# Reading a nanobody's interface with a single-stranded DNA-binding protein

The target is a single-stranded DNA-binding protein from Betaproteobacteria, possibly one domain of it, and the binder is a nanobody. All structures and outcomes here come from computation rather than experiment. Residues are numbered sequentially along each chain, not by an antibody scheme.

Target: MSTPQEAIKLNLKPNQSVLRGRVNTIRKSEEFFYTEVTLPAPDEYSPPATVEVRSKKRIGQSGETIECLVSCGGYRGKSFVYTDKETGERFSRRPVVNSYYALED

Starting nanobody: QVQLVESGGGLVQPGGRLRLSCAASGFTGPILLAQWYRQSPGTERELVAAILISIASADYGDSVKGRFTISRDNAKTTVYLEMNSLKPEDTATYYCSALQLGETYWGRGTQVTVSS

A model of the two together, with the target as the first chain:
């Protein structure tokens, strides 16, 4: 016997989240695994997102649906320069790289 | 078959101590969140403690803070509730729950009775 389904209360710190999705590919580089995960589409008007999760341990295998506690982070990437094809003007851009880091003990 | 089995309940005097265990089996992947609830006859189920399994991050209901501790083993298949300084108002059936891939699973419960 159980209570009716209630909203699940997760005590997450700021910038923590839970990702649930299907594992596409996994690569290992040095001491980390980088797992490409396709998330469900948020609604009928949006395509599914694909994100990358960095973890110390393997968090799944291709084709598996997984659920993972992550911290949401990021950093500024290296600057690059591009040229406007019409004016010849040069512009510098330093992109932000979003990152998801698996929270593991 | 997914199963949660509580154990460790019993009769104890006020000021006493008990340790509850919740053994999880049959899960095909990691459990995200485990919780302990309690319920006395005629009352609603009350959240006692919760733990995010991957990092052992714990939270507690106000009535048990400082007296109860939730934890889990290194294999992340057993969840514990250490209950210290027990009071008659802690008397209840204690239930373990686990959340995995959007599904909530419940154990059968274990009785804790605090009486002199």
């Amino acid at each position: 016997m159980s209570t009716p389904q209630e909203a699940i209360k997760l005590n997450l710190k700021p910038n923590q989240s839970v990702l649930r999705g299907r594992v596409n590919t996994i690569r290992k580089s040095e001491e980390f695994f980088y797992t490409e995960v396709t998330l469900p589409a948020p609604d009928e008007y949006s395509p599914p997102a694909t994100v990358e999760v960095r973890s110390k341990k393997r968090i799944g295998q291709s084709g598996e649906t997984i659920e993972c506690l992550v911290s949401c982070g990021g950093y500024r990437g290296k600057s690059f320069v591009y040229t406007d094809k019409e004016t010849g003007e040069r512009f510098s851009r330093r992109p932000v790289v979003n990152s998801y880091y698996a929270l593991e003990d | 078959q997914v199963q949660l089995v509580e154990s460790g309940g019993g009769l104890v005097q006020p000021g006493g101590r008990l340790r509850l265990s919740c053994a999880a089996s049959g899960f095909t992947g990691p459990i995200l969140l485990a919780q302990w609830y309690r319920q006395s006859p005629g009352t609603e189920r009350e959240l006692v403690a919760a733990i995010l399994i991957s990092i052992a991050s714990a939270d507690y209901g106000d009535s048990v803070k400082g007296r109860f501790t939730i934890s889990r083993d290194n294999a992340k298949t057993t969840v514990y509730l250490e209950m210290n300084s027990l009071k008659p108002e802690d008397t209840a059936t204690y239930y373990c729950s686990a959340l995995q891939l959007g599904e909530t699973y419940w154990g059968r419960g274990t009785q804790v009775t605090v009486s002199s």

In the starting model, the binder's CDR1 lays L32 against target L10, V18 and E67, and L33 against L10. In CDR2, L52 meets target L12 and L69, I55 meets L69, L103 and E104, S54 hydrogen-bonds to the target's C-terminal backbone, and D59 to target N11. Framework R72 forms a salt bridge with target D105, while CDR3's L101 rests on target R20, I66 and E67.

Each variant is compared with the reference, the best design up to that point.

## CDR3 and CDR2 at the target's strands and tail

Problem: Is replacing L with F at position 101 expected to weaken binding?

Solution: No, better binding is predicted, and this variant becomes the reference. F101 keeps leucine's contacts, including a backbone hydrogen bond to target E67, and also reaches T65. The broad ring probably covers this strand more fully, although binder D59 loses some contact with target N11.

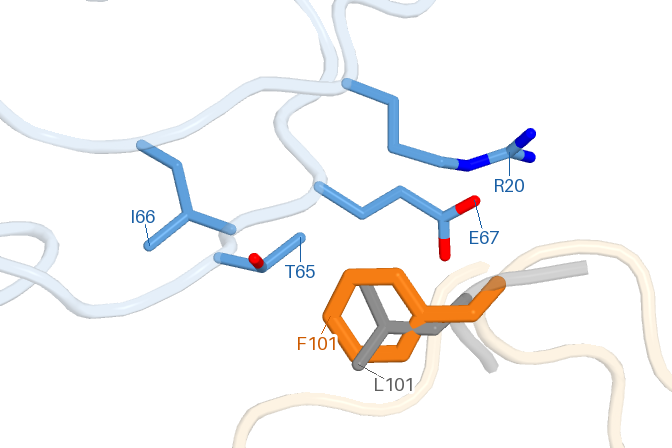
L to F at position 101 beside target R20, T65, I66 and E67, with the old side chain gray, the new one orange and target residues blue. These views use one predicted model apiece and draw its polar contacts as dashes; a bond that most other predictions lack is treated as absent in the text.

Problem: Is predicted binding diminished by S to A at position 54?

Solution: No, predicted binding is about the same, and the reference stays. Serine's hydrogen bonds to the backbone of target L103 and D105 give way to a glancing touch, so they appear dispensable here.

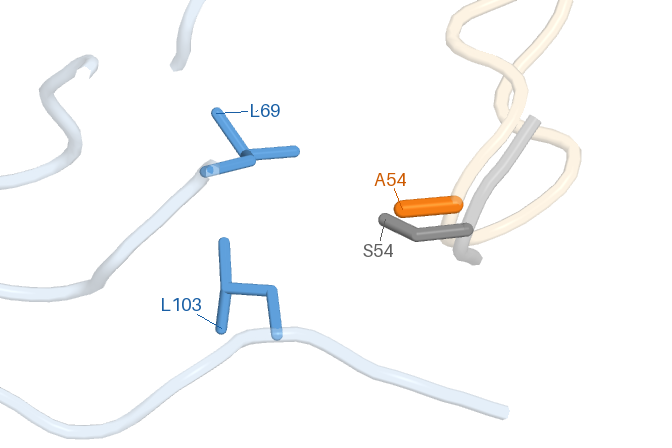
S to A at position 54, near target L69 and L103.

Problem: Does a variant with S to D at position 54, A to P at 56 and G to N at 102 retain, exceed or fall short of the reference's predicted binding?

Solution: It is predicted to fall far short, with no reliable placement on the target. Aspartate might be repelled by target E104 and D105, and proline might strain CDR2, but no replacement can be singled out.

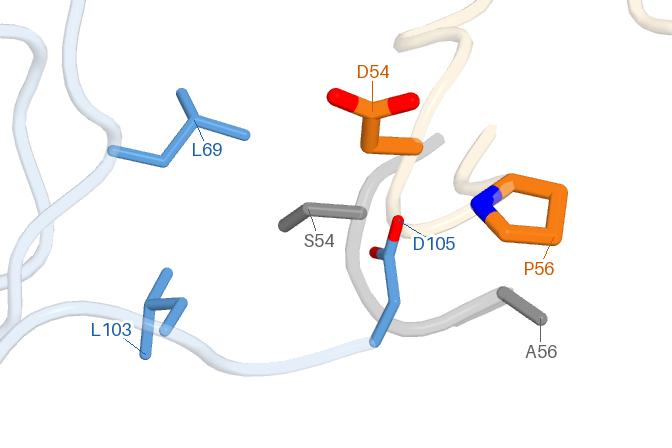
S to D at position 54 and A to P at 56, with target L69, L103 and D105.

## CDR1 and the neighbouring loops

Problem: Is G to H at position 29 with S to N at 57 expected to make a weaker binder?

Solution: No, comparable binding is expected, and neither is kept. Both original residues lack lasting contacts. H29 now hydrogen-bonds to target E64 and the T65 backbone, while N57 grazes K13. Exposed hydrogen bonds compete with water, which may explain the lack of gain.

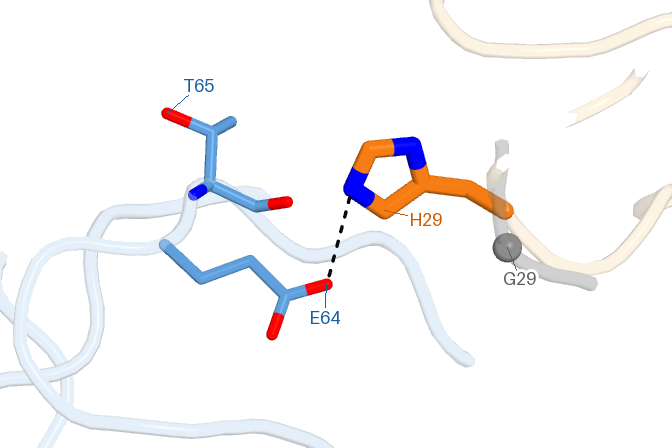
G to H at position 29, with target E64 and T65.

Problem: Is predicted binding reduced by G to H at position 29, S to A at 54 and L to Y at 99?

Solution: No, it is predicted to improve, and all three enter the reference. H29 engages target E64, A54 gives up serine's hydrogen bonds, and binder L52 loses contact with target L12. Y99 keeps leucine's contact with target I8 and adds a hydrogen bond to R20. Tyrosine suits such a mixed greasy and polar site, but its contribution is not isolated.

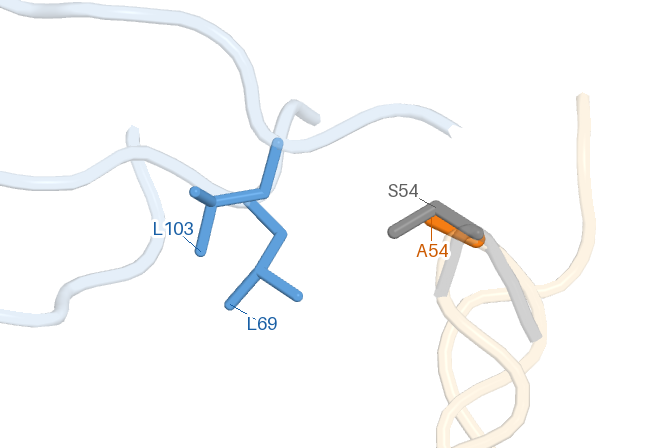
S to A at position 54, shown with target L69 and L103.

Problem: With L to Y at position 32, L to N at 33 and F to Y at 101, is modelled binding retained, exceeded or reduced?

Solution: It is predicted to drop sharply, and no convincing complex emerges. Both leucines lie against target L10 in the reference, so a bulkier residue and a polar one could spoil that hydrophobic fit. The effect of Y101 cannot be separated.

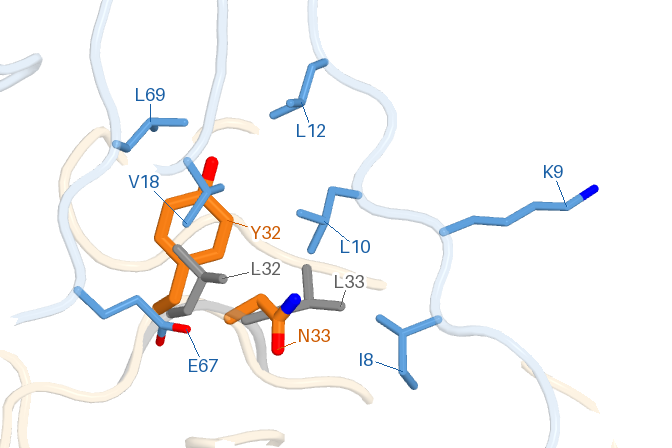
L to Y at position 32 and L to N at 33, overlaid on the earlier pose near target L10, V18, E67 and L69.

Problem: Would S to N at position 57 alone be expected to weaken binding?

Solution: No, similar binding is predicted, and the reference is unchanged. Serine makes no lasting contact, and asparagine only brushes target K13.

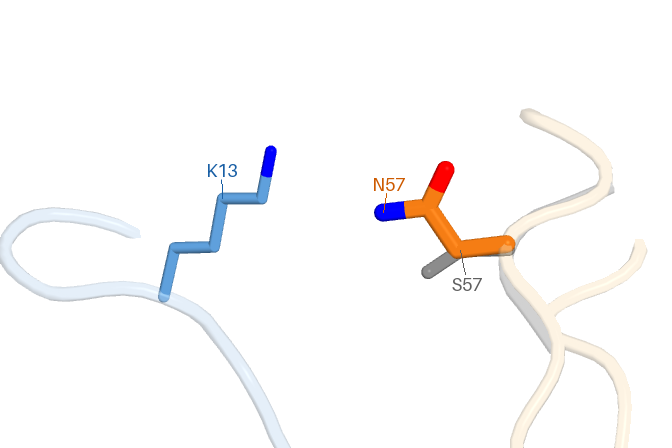
S to N at position 57, with target K13.

Problem: Does F to L at position 101 diminish predicted binding?

Solution: Yes, predicted binding weakens, so F101 stays. Leucine still touches target T65, I66 and E67 and even adds contact with R20, while binder D59 again rests on target N11. These contacts do not explain the loss, but the result agrees with the earlier preference for phenylalanine.

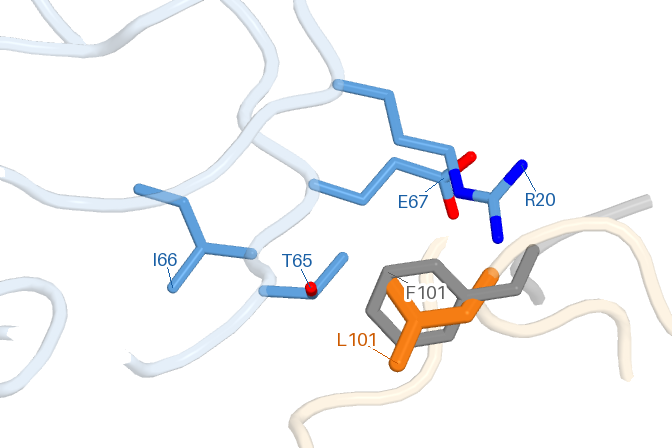
F to L at position 101, with target R20, T65, I66 and E67.

Problem: Does A to S at position 54 with F to L at 101 match, beat or trail the reference?

Solution: It trails far behind in the prediction. S54 recovers its hydrogen bonds to the target's tail, while L101 loses phenylalanine's contact with target T65. The drop exceeds that for L101 alone, hinting that alanine at 54 matters in this background.

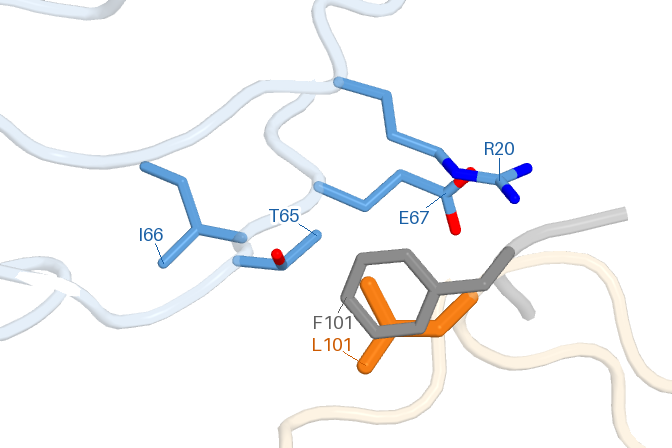
F to L at position 101, shown against target R20, T65, I66 and E67.

## The hydrophobic face and its rim

Problem: Is weaker binding predicted for L to K at position 33 with D to G at 59?

Solution: Yes, much weaker binding is predicted. K33 abandons target L10, and G59 cannot keep aspartate's hydrogen bond to target N11. The nanobody moves: its L32 trades target L10 for L69, and its Y99 leaves I8. A charge plausibly suits this greasy patch poorly, though either replacement could contribute.

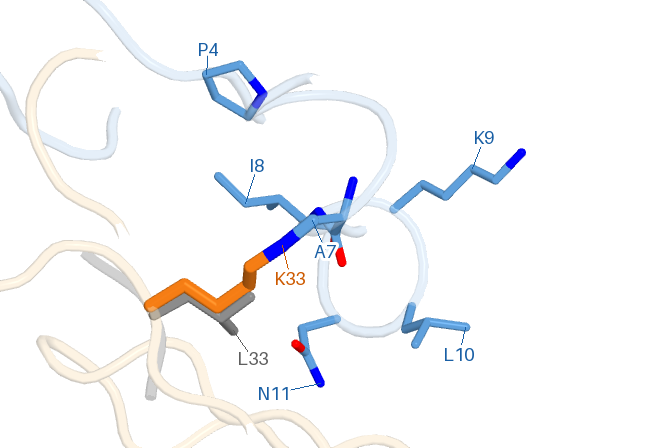
L to K at position 33, with target P4, A7, I8, L10 and N11.

Problem: Is computed binding diminished by I to Y at position 55 and G to W at 102?

Solution: Yes, greatly, in the prediction. Y55 keeps isoleucine's partners, reaches target D105 and hydrogen-bonds to Q16. W102 leans on target R20, which glycine only skims. These gains do not account for the result; the large rings may crowd the interface, or CDR3 may need glycine's flexibility.

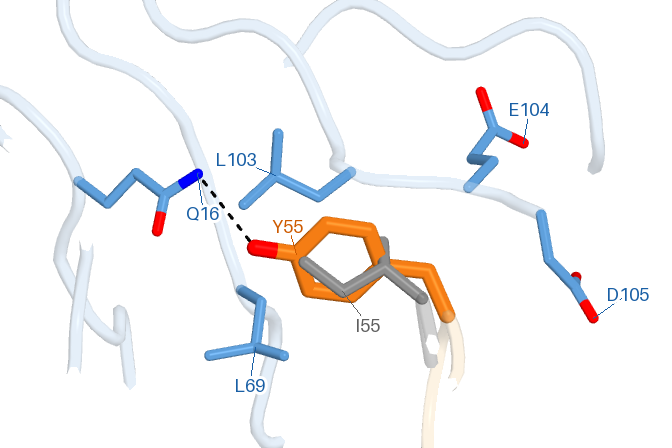
I to Y at position 55, with target Q16, L69, L103, E104 and D105.

Problem: Does E to Q at position 103 retain, exceed or fall short of the reference's predicted binding?

Solution: It is predicted to retain it, and is not adopted. Neither side chain holds a contact with the target, so this charge seems to matter little.

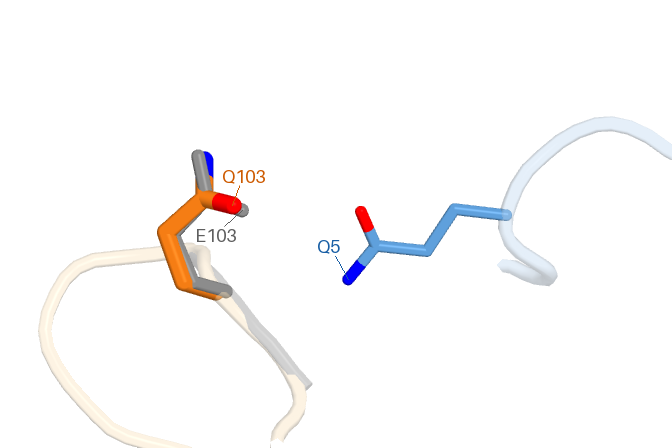
E to Q at position 103, with target Q5.

## CDR2 between the target's helix and tail

Problem: Is A to G at position 56 expected to weaken binding?

Solution: No, comparable binding is expected, and the reference stands. Both residues only graze target D105, so losing the methyl group changes little.

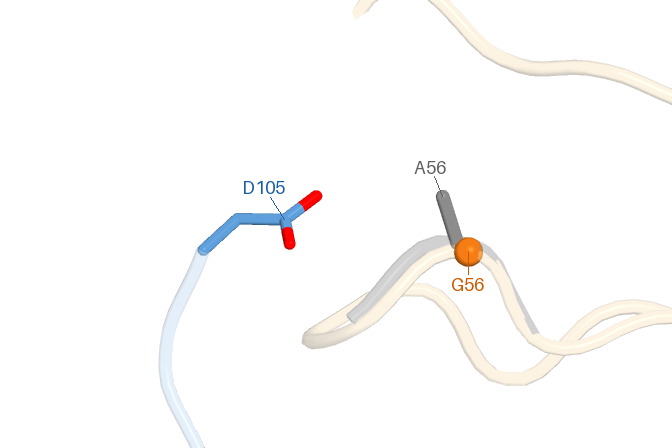
A to G at position 56, with target D105.

Problem: Is modelled binding reduced by Q to E at position 35, L to W at 52 and I to F at 55?

Solution: Yes, the predicted loss is large, and the binding mode becomes uncertain. In the reference, Q35 skims target I8, L52 contacts L10, and I55 lies against L69, L103 and E104. Larger rings may not fit, and a charge near I8 may be costly, but these effects are entangled.

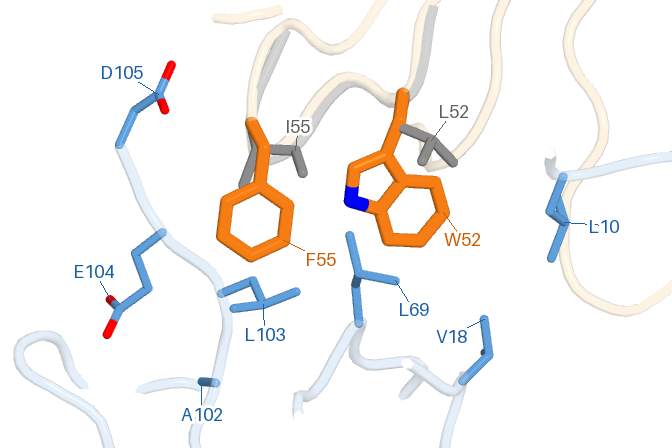
L to W at position 52 and I to F at 55, superimposed on the earlier pose near target L10, L69, L103 and E104.

Problem: Does A to G at position 56 together with S to N at 57 match, beat or trail the reference?

Solution: It is predicted to beat it, and becomes the reference. G56 leaves target D105, and N57 gains a hydrogen bond to the backbone of target N11, while binder D59 loses its bond to that residue. The nanobody resettles, with L32 and L33 leaving target L10: L32 gains I8 and L69, and L33 gains P4. Each replacement alone is neutral, so glycine's flexibility may be what lets asparagine reach its partner.

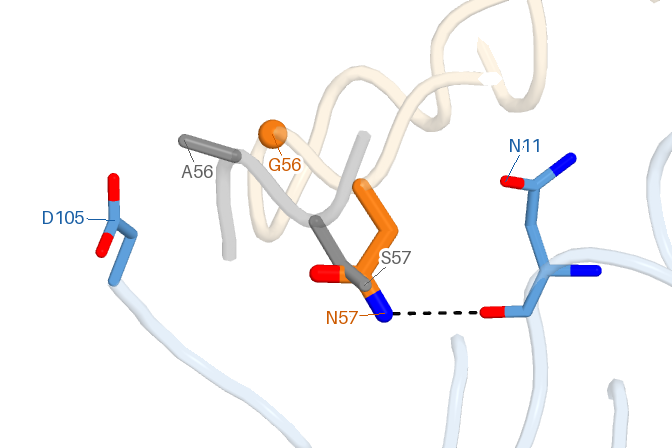
A to G at position 56 and S to N at 57, with target N11 and D105.

Problem: Are L to N at position 52 and A to R at 54 expected to weaken binding?

Solution: Yes, far weaker binding is predicted, with no dependable docked arrangement. The reference's L52 nestles among target I8, N11, L12 and L69, a largely hydrophobic site that probably disfavors asparagine. Arginine may also be too large where A54 makes a backbone hydrogen bond to target D105.

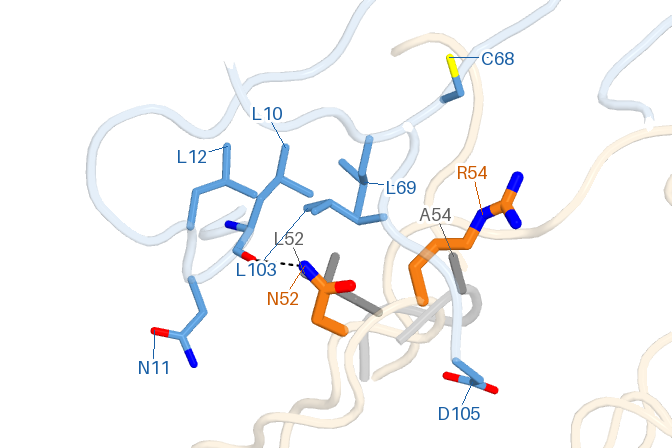
L to N at position 52 and A to R at 54, with target N11, L12, L69 and D105.

Problem: Is predicted binding diminished by L to I at position 33 and L to Y at 52?

Solution: Yes, severely, according to the prediction. I33 loses target P4 and A7, Y52 loses I8 and N11, and both now touch L10. As the nanobody repositions, its Y37 loses a hydrogen bond to target S2 and its I55 leaves E104. Shape seems to matter as well as hydrophobicity, though neither replacement is tested alone.

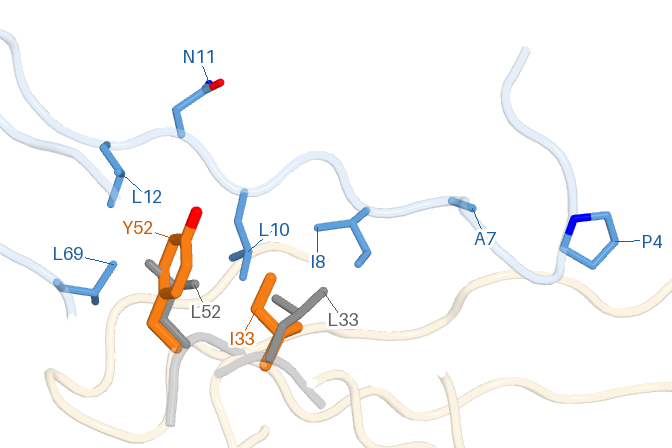
L to I at position 33 and L to Y at 52, with target P4, A7, I8, L10 and L69.

Problem: Does L to E at position 52 with Y to V at 99 retain, exceed or fall short of the reference's computed binding?

Solution: It is predicted to fall far short, and finds no trustworthy fit. Glutamate would bury a charge in leucine's hydrophobic site. Valine cannot make tyrosine's hydrogen bond, now to target Q5, and offers less surface to P4 and I8. Either could be responsible.

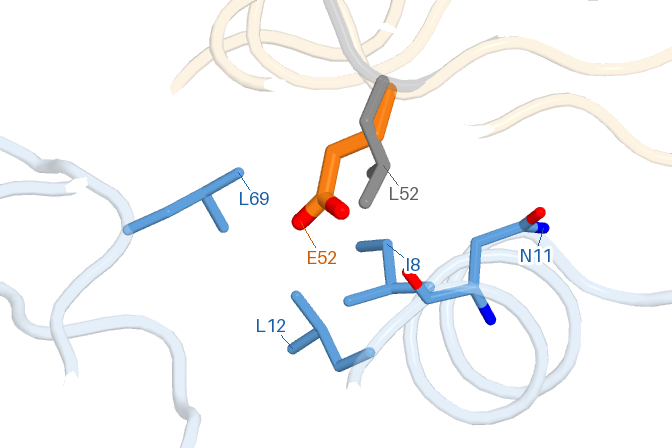
L to E at position 52, laid over the earlier pose with target I8, N11, L12 and L69.

## What the target wants

The best design carries H29, A54, G56, N57, Y99 and F101. Its interface is modelled confidently, and its predicted binding is far better than the start's.

Final nanobody: QVQLVESGGGLVQPGGRLRLSCAASGFTHPILLAQWYRQSPGTERELVAAILIAIGNADYGDSVKGRFTISRDNAKTTVYLEMNSLKPEDTATYYCSAYQFGETYWGRGTQVTVSS

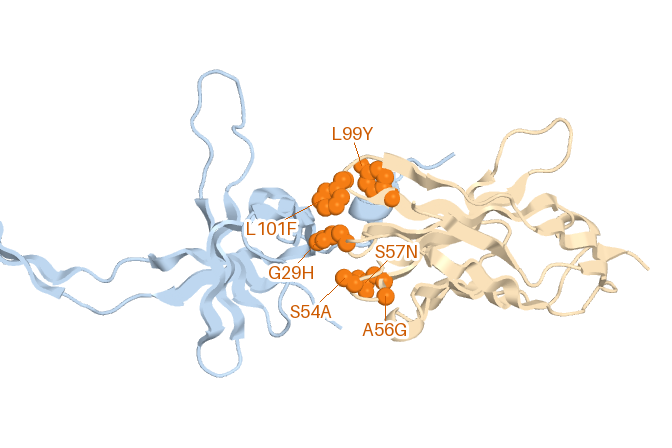
The whole final complex, with the target pale blue, the binder pale orange and side chains that differ from the start as orange spheres.

The predictions favor an aliphatic centre: binder L32, L33, L52 and I55, covering the target's helix at P4, A7 and I8 and the surface around L12, V18, L69 and L103. Aromatics are favored in CDR3, with F101 along target T65 to E67 and Y99 against P4 and I8, its hydroxyl available to Q5. Of these two, only F101 is supported by single replacements.

In CDR2, the predictions favor a small residue at 54 and G56 paired with N57, which bonds to the target's N11 backbone. At the rim, binder H29 meets target I66 and E67, Y37 and L47 meet the target's N-terminus, and R72 pairs with D105, though none is tested alone.

The predictions argue against charged, polar or bulky replacements in the aliphatic centre, and against charge at 54, although that evidence comes from combined replacements. Extra contacts alone are a poor guide: several variants gain them with no improvement in predicted binding.